Biochemist: The target is the ATPase/histidine kinase/DNA gyrase B/HSP90 domain protein from Candidatus Giovannonibacteria, or possibly one domain of it: MKKILIIDDDRDFSRLLIGLLSKKYKIFAAYDGEEGLLKTNEIKPDLIILDLKMPKMNGIEFLKKIQTGNQTGELPIPILIVSNLDDTEKISEGIALGVRGYIIKSEENFLTIEQDIDRILL

The starting nanobody, numbered sequentially along its chain, is: QVQLQESGGGLVAAGGSLRLSCAASGNVDSIRAMGWYRQAPGKERELVASITSAGTIVYADSVKGRFTISRDNAKNTVYLAMASLKPEDTAVYYCAALAVLPGTSGKFPVPFEPYWGQGTQVTVSS

Predicted complex (target, then binder):
């Protein structure tokens, strides 16, 4: 069963994603970027779902650390940004840092989020 | 589908310079970012530099001020100019591209498909 780590300080959102995805995937949660980095090393997830606005270590800071030598294996762990933030500069920075997608949080996008995750993992 | 072809690697003395090239072909209009990763023996693959279609550039801290990424849109080619090379820059350098998947139904971007070149060896002698 593929493992997903959700890194998002919004606990209600993390619970929503767990409810949507737990039938198909093993889900783990972290609530800031520092916890996220530690859990990435511990769990070795197959996908990271990452929010950009978080306490202690924000999502861009997390991306920079994971993309500059904190990953395991030959290929980077795929990262999917899911965030309220629609800042075009932050979106472009995430793309430059090699993320596999950028999803704005909305009810419409949640209807297809499992499909998007399946395309990355399966 | 996108295909990537690297060139320009080789052996160079410490303090020297090299210029890597990566030419993209196939569905090049789908590309949203191109860049360079490297992998030294016994180490994980790491980002070196990346440039997006919007012009955003990122560098690893270890190469800032020494390496420059650029893009020739007419040739669908990215370059990595490497100066002041150090023995620790020795690695296989991989070109990478992120492209939008064909047939994506939504109006929002998801997901990007990564493509990798075969790699080119850079060796910096002391």
């Amino acid at each position: 069963m593929k493992k997903i780590l959700i890194i998002d300080d919004d606990r209600d959102f993390s619970r929503l994603l767990i409810g949507l995805l737990s039938k198909k995937y093993k889900i783990f949660a972290a609530y800031d970027g520092e916890e996220g980095l530690l859990k990435t090393n511990e769990i070795k997830p197959d996908l990271i779902i990452l929010d950009l606005k978080m306490p202690k270590m924000n999502g861009i800071e997390f991306l920079k650390k994971i993309q500059t030598g904190n990953q395991t294996g030959e290929l980077p762990i795929p990262i999917l940004i899911v965030s309220n933030l629609d800042d075009t500069e932050k979106i472009s920075e995430g793309i430059a840092l090699g993320v596999r997608g950028y999803i704005i949080k909305s009810e419409e996008n949640f209807l297809t989020i499992e499909q998007d995750i399946d395309r990355i993992l399966l | 589908q996108v295909q990537l072809q690297e060139s320009g690697g080789g052996l160079v003395a410490a303090g020297g310079s090299l210029r890597l090239s990566c030419a993209a072909s196939g569905n090049v209009d789908s590309i949203r970012a191109m860049g360079w990763y490297r992998q030294a023996p016994g180490k994980e693959r790491e980002l070196v530099a990346s440039i997006t279609s919007a012009g955003t550039i990122v560098y690893a801290d270890s190469v800032k001020g020494r390496f420059t990424i650029s893009r020739d849109n007419a040739k669908n080619t990215v370059y990595l100019a490497m100066a002041s090379l150090k023995p620790e820059d020795t690695a296989v350098y991989y070109c990478a591209a992120l492209a939008v998947l064909p047939g994506t139904s939504g109006k929002f971007p998801v997901p990007f498909e990564p493509y990798w070149g075969q790699g080119t060896q850079v060796t910096v002698s002391s």

Structural biologist: All structures and binding effects here are computed, and would need experiments to confirm them.

Biochemist: What does the first trial, F108Y in the binder's CDR3, do?

Structural biologist: Predicted affinity rises. F108 has no lasting contact, whereas Y108 hydrogen-bonds to target D86 and lies against I91, Y102 and I104. Binder K107 also gains a salt bridge to D86. The added hydroxyl may help settle the loop in this pose. This design becomes the parent, the one that further changes are made on and compared with.

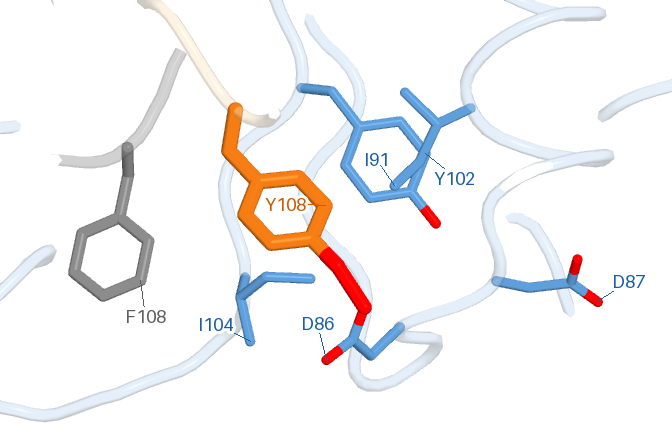
F108Y near target D86, I91, Y102 and I104, with the old side chain gray, the new one orange and target residues blue. Only one of the repeated predictions is pictured each time, with dashes for its possible hydrogen bonds; the discussion ignores those that don't recur across predictions.

Biochemist: And P109T, next door?

Structural biologist: The modelled interface deteriorates sharply, so the parent stays. P109 only grazes target G101, and the variant cannot be placed reliably. So small a contact explains little; perhaps branched threonine fits this part of the loop poorly.

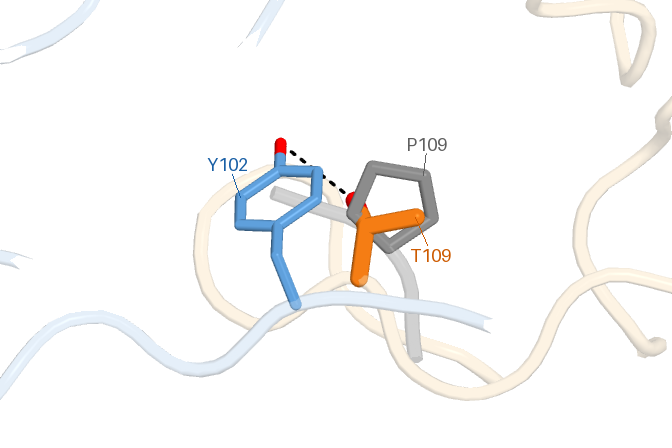
P109T beside target Y102.

Biochemist: What about F112W, also in CDR3?

Structural biologist: It is computed to be strongly unfavorable, and is dropped. F112 rests against target I95, R100 and G101, while its backbone hydrogen-bonds to R100. With tryptophan, no dependable pose emerges. I infer that the site has little room beyond a phenyl ring.

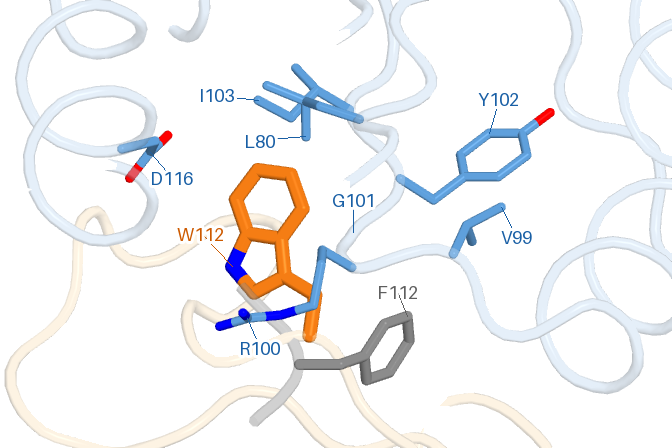
F112W among target L80, R100, G101 and Y102.

Biochemist: How does binder V110Y fare?

Structural biologist: Predicted affinity falls, and valine stays. V110 nestles against L80, G101 and I103 on the target's strands, and D116 on a helix. Tyrosine merely brushes G101, Y102 and N109, suggesting that it is too large for valine's niche.

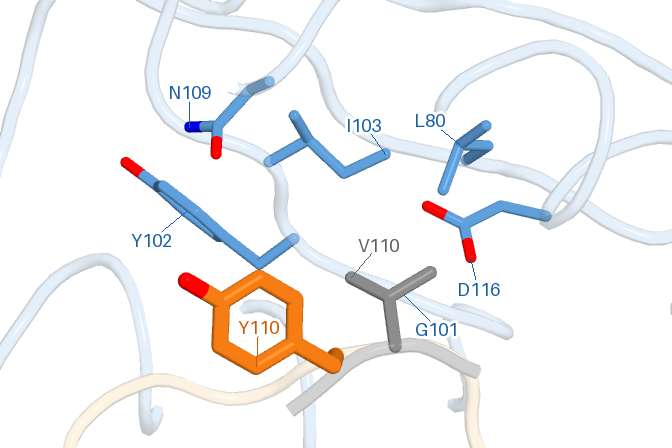
V110Y with target L80, G101, I103, N109 and D116.

Biochemist: Over in CDR2, what happens with T52P?

Structural biologist: It is predicted to impair binding severely and is not kept. T52 hydrogen-bonds to target S92 and touches I95 and A96 on the same helix. The variant's placement is uncertain. Proline has neither a hydroxyl nor a backbone NH, and may distort CDR2.

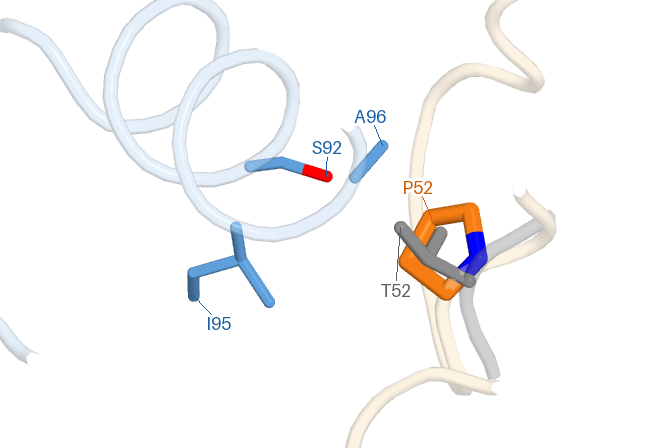
T52P facing target S92, I95 and A96.

Biochemist: What if binder V110 takes a charge, as V110E?

Structural biologist: Predicted affinity falls steeply, with no trustworthy pose, so it is discarded. A carboxylate in valine's place would meet the target's nonpolar L80 and I103 and acidic D116, probably paying for both lost hydration and repulsion.

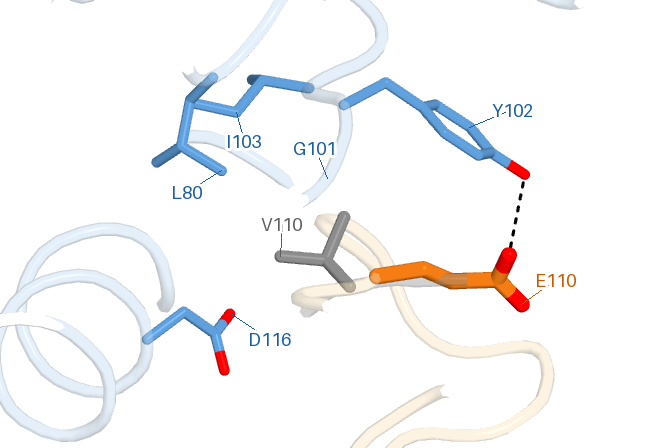
V110E near target L80, I103 and D116.

Biochemist: And V110P together with E113D in CDR3?

Structural biologist: The pair is computed to be highly unfavorable, leaving the parent unchanged. Valine's packing is at stake again, while E113 only skims target R100. Proline restricts the backbone and aspartate shortens the acid's reach, but the variant has no reliable pose, and neither change can be singled out.

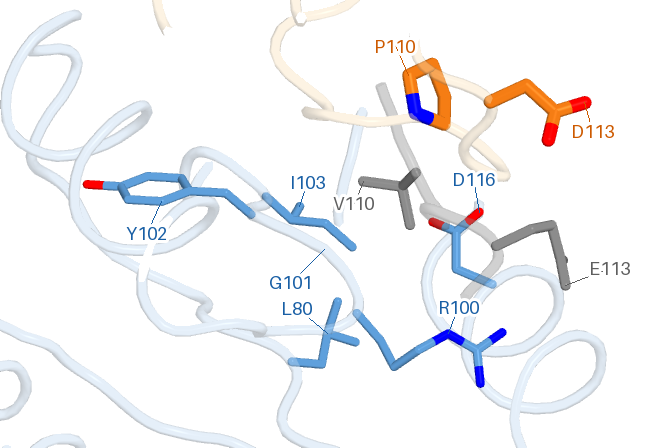
V110P and E113D with target L80, R100, I103 and D116.

Biochemist: What comes of S50T in CDR2 with P111K in CDR3?

Structural biologist: The modelled interface deteriorates greatly, and both are dropped. S50 touches target A96 and hydrogen-bonds to its backbone, while P111 leans on R119 and I120. The variant finds no convincing placement. Threonine might crowd A96, or lysine might repel R119; this trial cannot separate them.

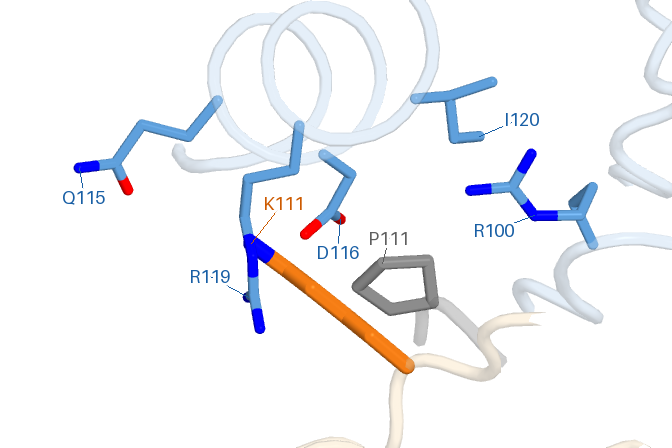
P111K near target R100, D116, R119 and I120, with the variant laid onto the earlier pose.

Biochemist: How about L101E in the binder's CDR3?

Structural biologist: Predicted affinity falls a long way, so leucine stays. L101 lightly touches target R119, but glutamate makes no persistent contact, despite the opposite charges. Binder E44 also loses target G69, and the K107 salt bridge to D86 disappears. That suggests a wider shift, which the local contact doesn't explain.

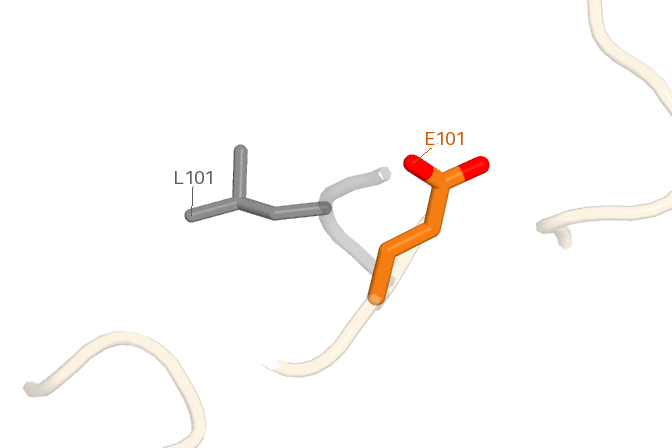
L101E, with no target residue close enough to be drawn.

Biochemist: What does A54D in CDR2 do alongside P109S in CDR3?

Structural biologist: Together they are predicted to improve binding, giving a new parent. A54 only grazes target S92, whereas D54 hydrogen-bonds to it, as binder T52 and T56 cease to. S109 trades proline's faint touch on G101 for contact with target T112 and a hydrogen bond to D116.

The K107 salt bridge goes, but CDR3 gains backbone hydrogen bonds, from P102 to target R119 and from Y108 to target I104 and N109. Small, unbranched serine may let the loop settle along the target's strand where threonine does not, though neither change is tested alone.

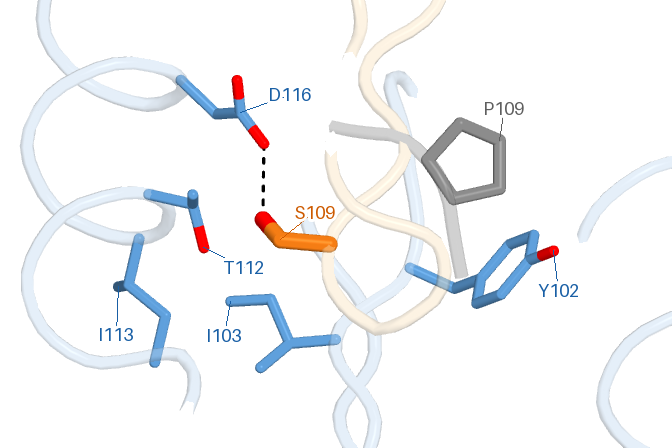
P109S near target Y102, I103, T112 and D116, with the old binder laid onto the new pose.

Biochemist: On that parent, what does F112Y do?

Structural biologist: It is computed to be very unfavorable and is not retained. Tyrosine keeps phenylalanine's contacts with target I95, R100, G101 and Y102, including the backbone bonds, so those don't explain it. Elsewhere, binder L98 loses I95, Y108 its bond to N109, and S109 its contact with T112. As with tryptophan, the site may resist any addition to the ring.

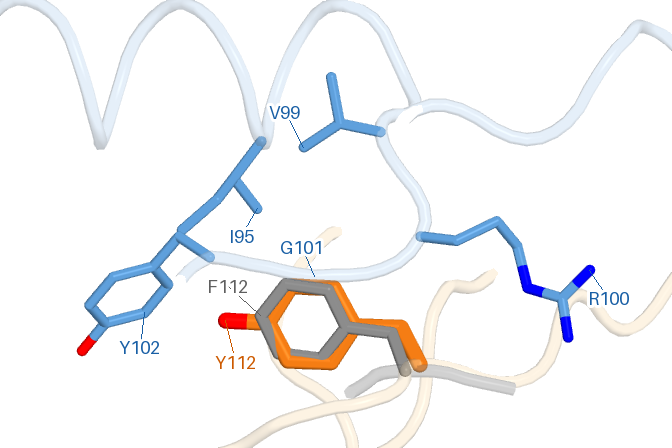
F112Y among target I95, R100, G101 and Y102.

Biochemist: And the CDR3 pair L98M and V110L?

Structural biologist: The modelled interface deteriorates, so the parent stands. L98 lies against target I95 and G98, whereas methionine meets R100 instead. L110, like valine in this parent, touches target Y102 and pairs with its backbone. Binder A33 gains I95 and S109 gains I103, evidently without compensating. Losing L98's fit is plausible, but the longer side chain at 110 could also contribute.

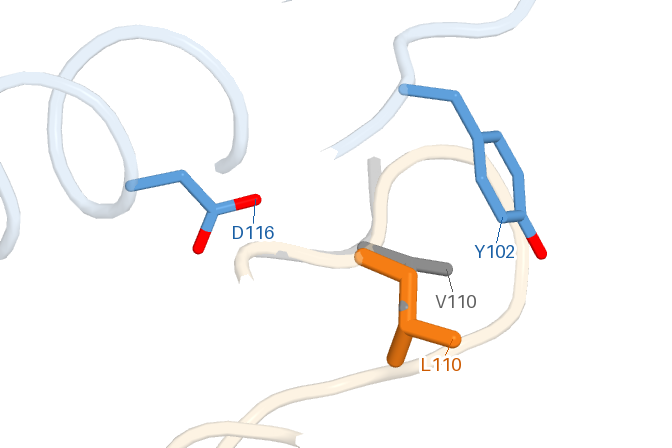
V110L beside target Y102 and D116.

Biochemist: What happens with S50W in CDR2?

Structural biologist: Predicted affinity falls drastically, and serine stays. No credible pose is found. S50 sits close enough to hydrogen-bond to the backbone of target A96, so an indole probably cannot fit against that helix.

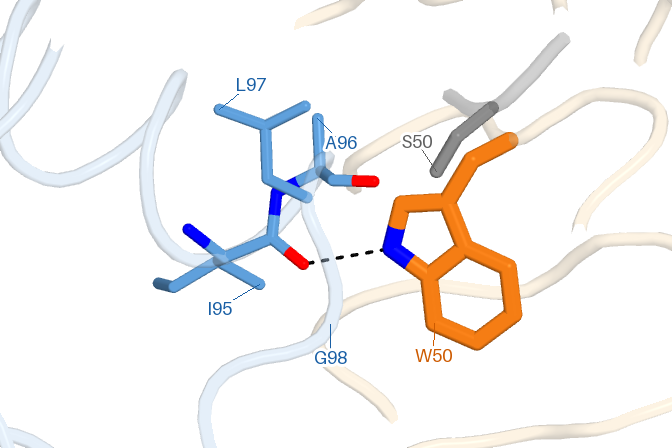
S50W facing target I95, A96, L97 and G98.

Biochemist: How does binder P111L fare?

Structural biologist: The modelled interface improves, and this becomes the parent. Proline touches target D116 and I120; leucine touches D116 and R119. It may cover the nonpolar stems of these charged side chains better, or free the backbone. The gain comes even though Y108's bond to target N109 and S109's contact with target T112 are lost.

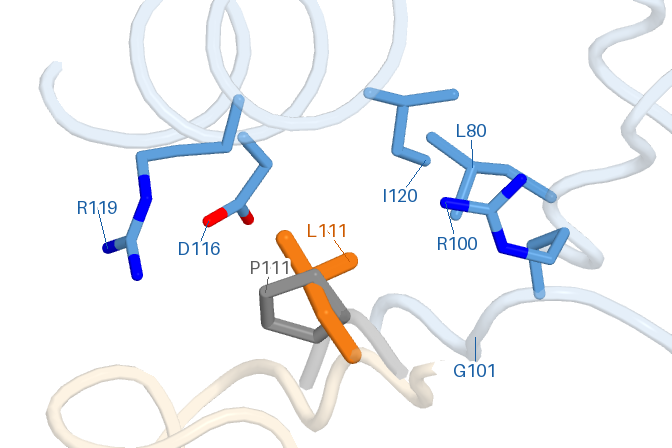
P111L with target D116, R119 and I120.

Biochemist: And K107R in CDR3?

Structural biologist: Predicted affinity is essentially unchanged, so lysine remains. Neither side chain holds a lasting contact with the target here, and both are positive, which fits a neutral exchange.

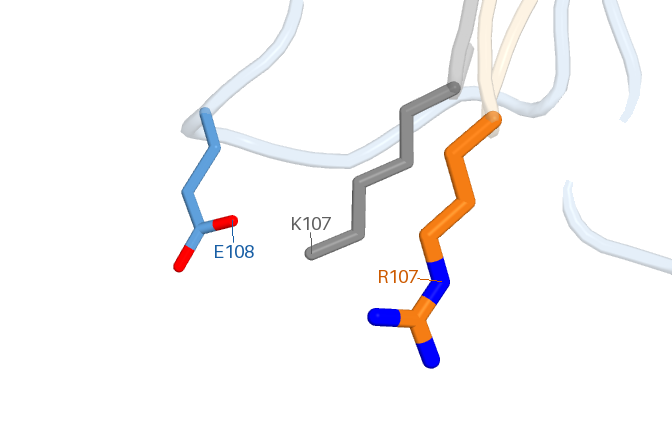
K107R near target E108.

Biochemist: What about a polar side chain at binder 111, with L111Q?

Structural biologist: It is predicted to impair binding, and leucine is kept. In place of leucine's packing on target D116 and R119, glutamine hydrogen-bonds to the D116 backbone and touches R119 and I120. Binder E44 gains contact and a hydrogen bond with target T72, while binder L101 loses R119. The new bonds may not repay stripping water from an amide.

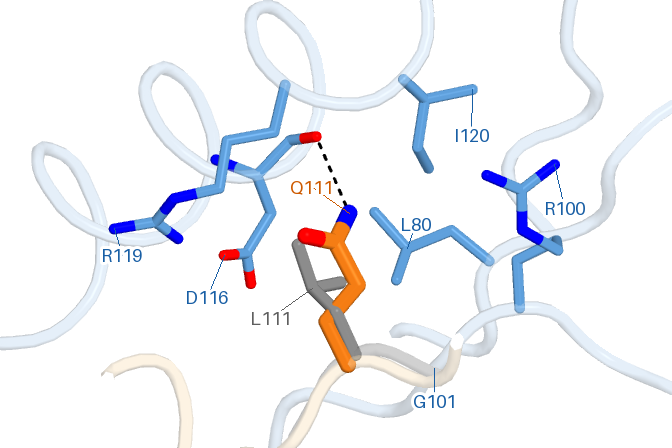
L111Q with target D116, R119 and I120.

Biochemist: What does reverting binder 108, with Y108F, do?

Structural biologist: The modelled interface is about as good as before, and the parent keeps tyrosine. Both residues pair with the backbone of target I104, and phenylalanine also touches target E108 and N109. Y108 no longer bonds to D86 in this parent, so the hydroxyl that seems useful in the first trial now appears dispensable.

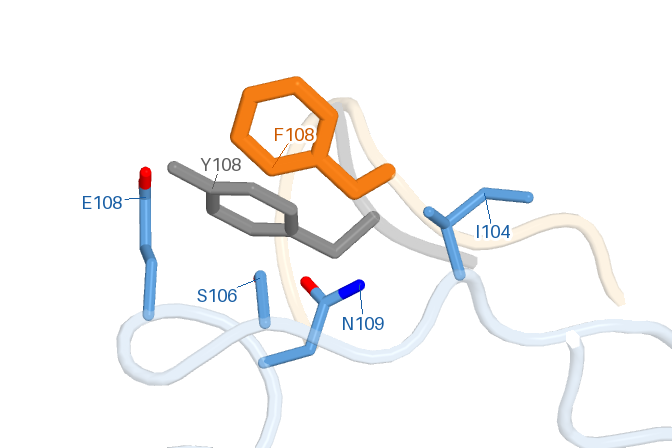
Y108F near target I104, S106, E108 and N109.

Biochemist: Which design is best overall?

Structural biologist: The one carrying A54D, F108Y, P109S and P111L. Its modelled interface is confidently placed, and its predicted affinity is far above that of the start.

Its sequence is: QVQLQESGGGLVAAGGSLRLSCAASGNVDSIRAMGWYRQAPGKERELVASITSDGTIVYADSVKGRFTISRDNAKNTVYLAMASLKPEDTAVYYCAALAVLPGTSGKYSVLFEPYWGQGTQVTVSS

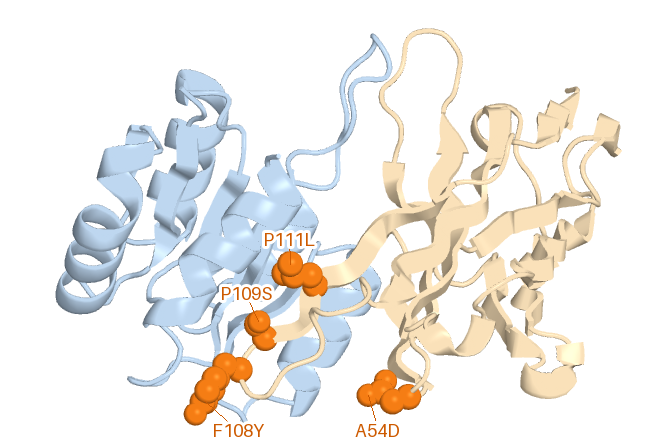
The final complex, with the target pale blue, the binder pale orange and side chains that differ from the start as orange spheres.

Biochemist: So what does this target want from a binder?

Structural biologist: The predictions favor a CDR3 that follows the target from R100 to I104, with backbone hydrogen bonds from binder 112, 110 and 108. They favor phenylalanine at 112, compact nonpolar valine at 110, and leucine at 111 against target D116 and R119. Either tyrosine or phenylalanine serves at 108 in the final setting, and either lysine or arginine at 107. Leucines at binder 98 and 101 are worth keeping.

Against the target helix bearing S92, I95 and A96, they favor small S50 and T52 in CDR2. D54, which bonds to S92, and S109 in CDR3 are supported only as a pair.

They disfavor larger rings at 112, tyrosine or glutamate at 110, glutamine at 111, threonine at 109, glutamate at 101, tryptophan at 50 and proline at 52. Above all, the predictions favor preserving the close fit that accompanies the backbone pairing, and an extra hydrogen bond alone is no assurance of a gain.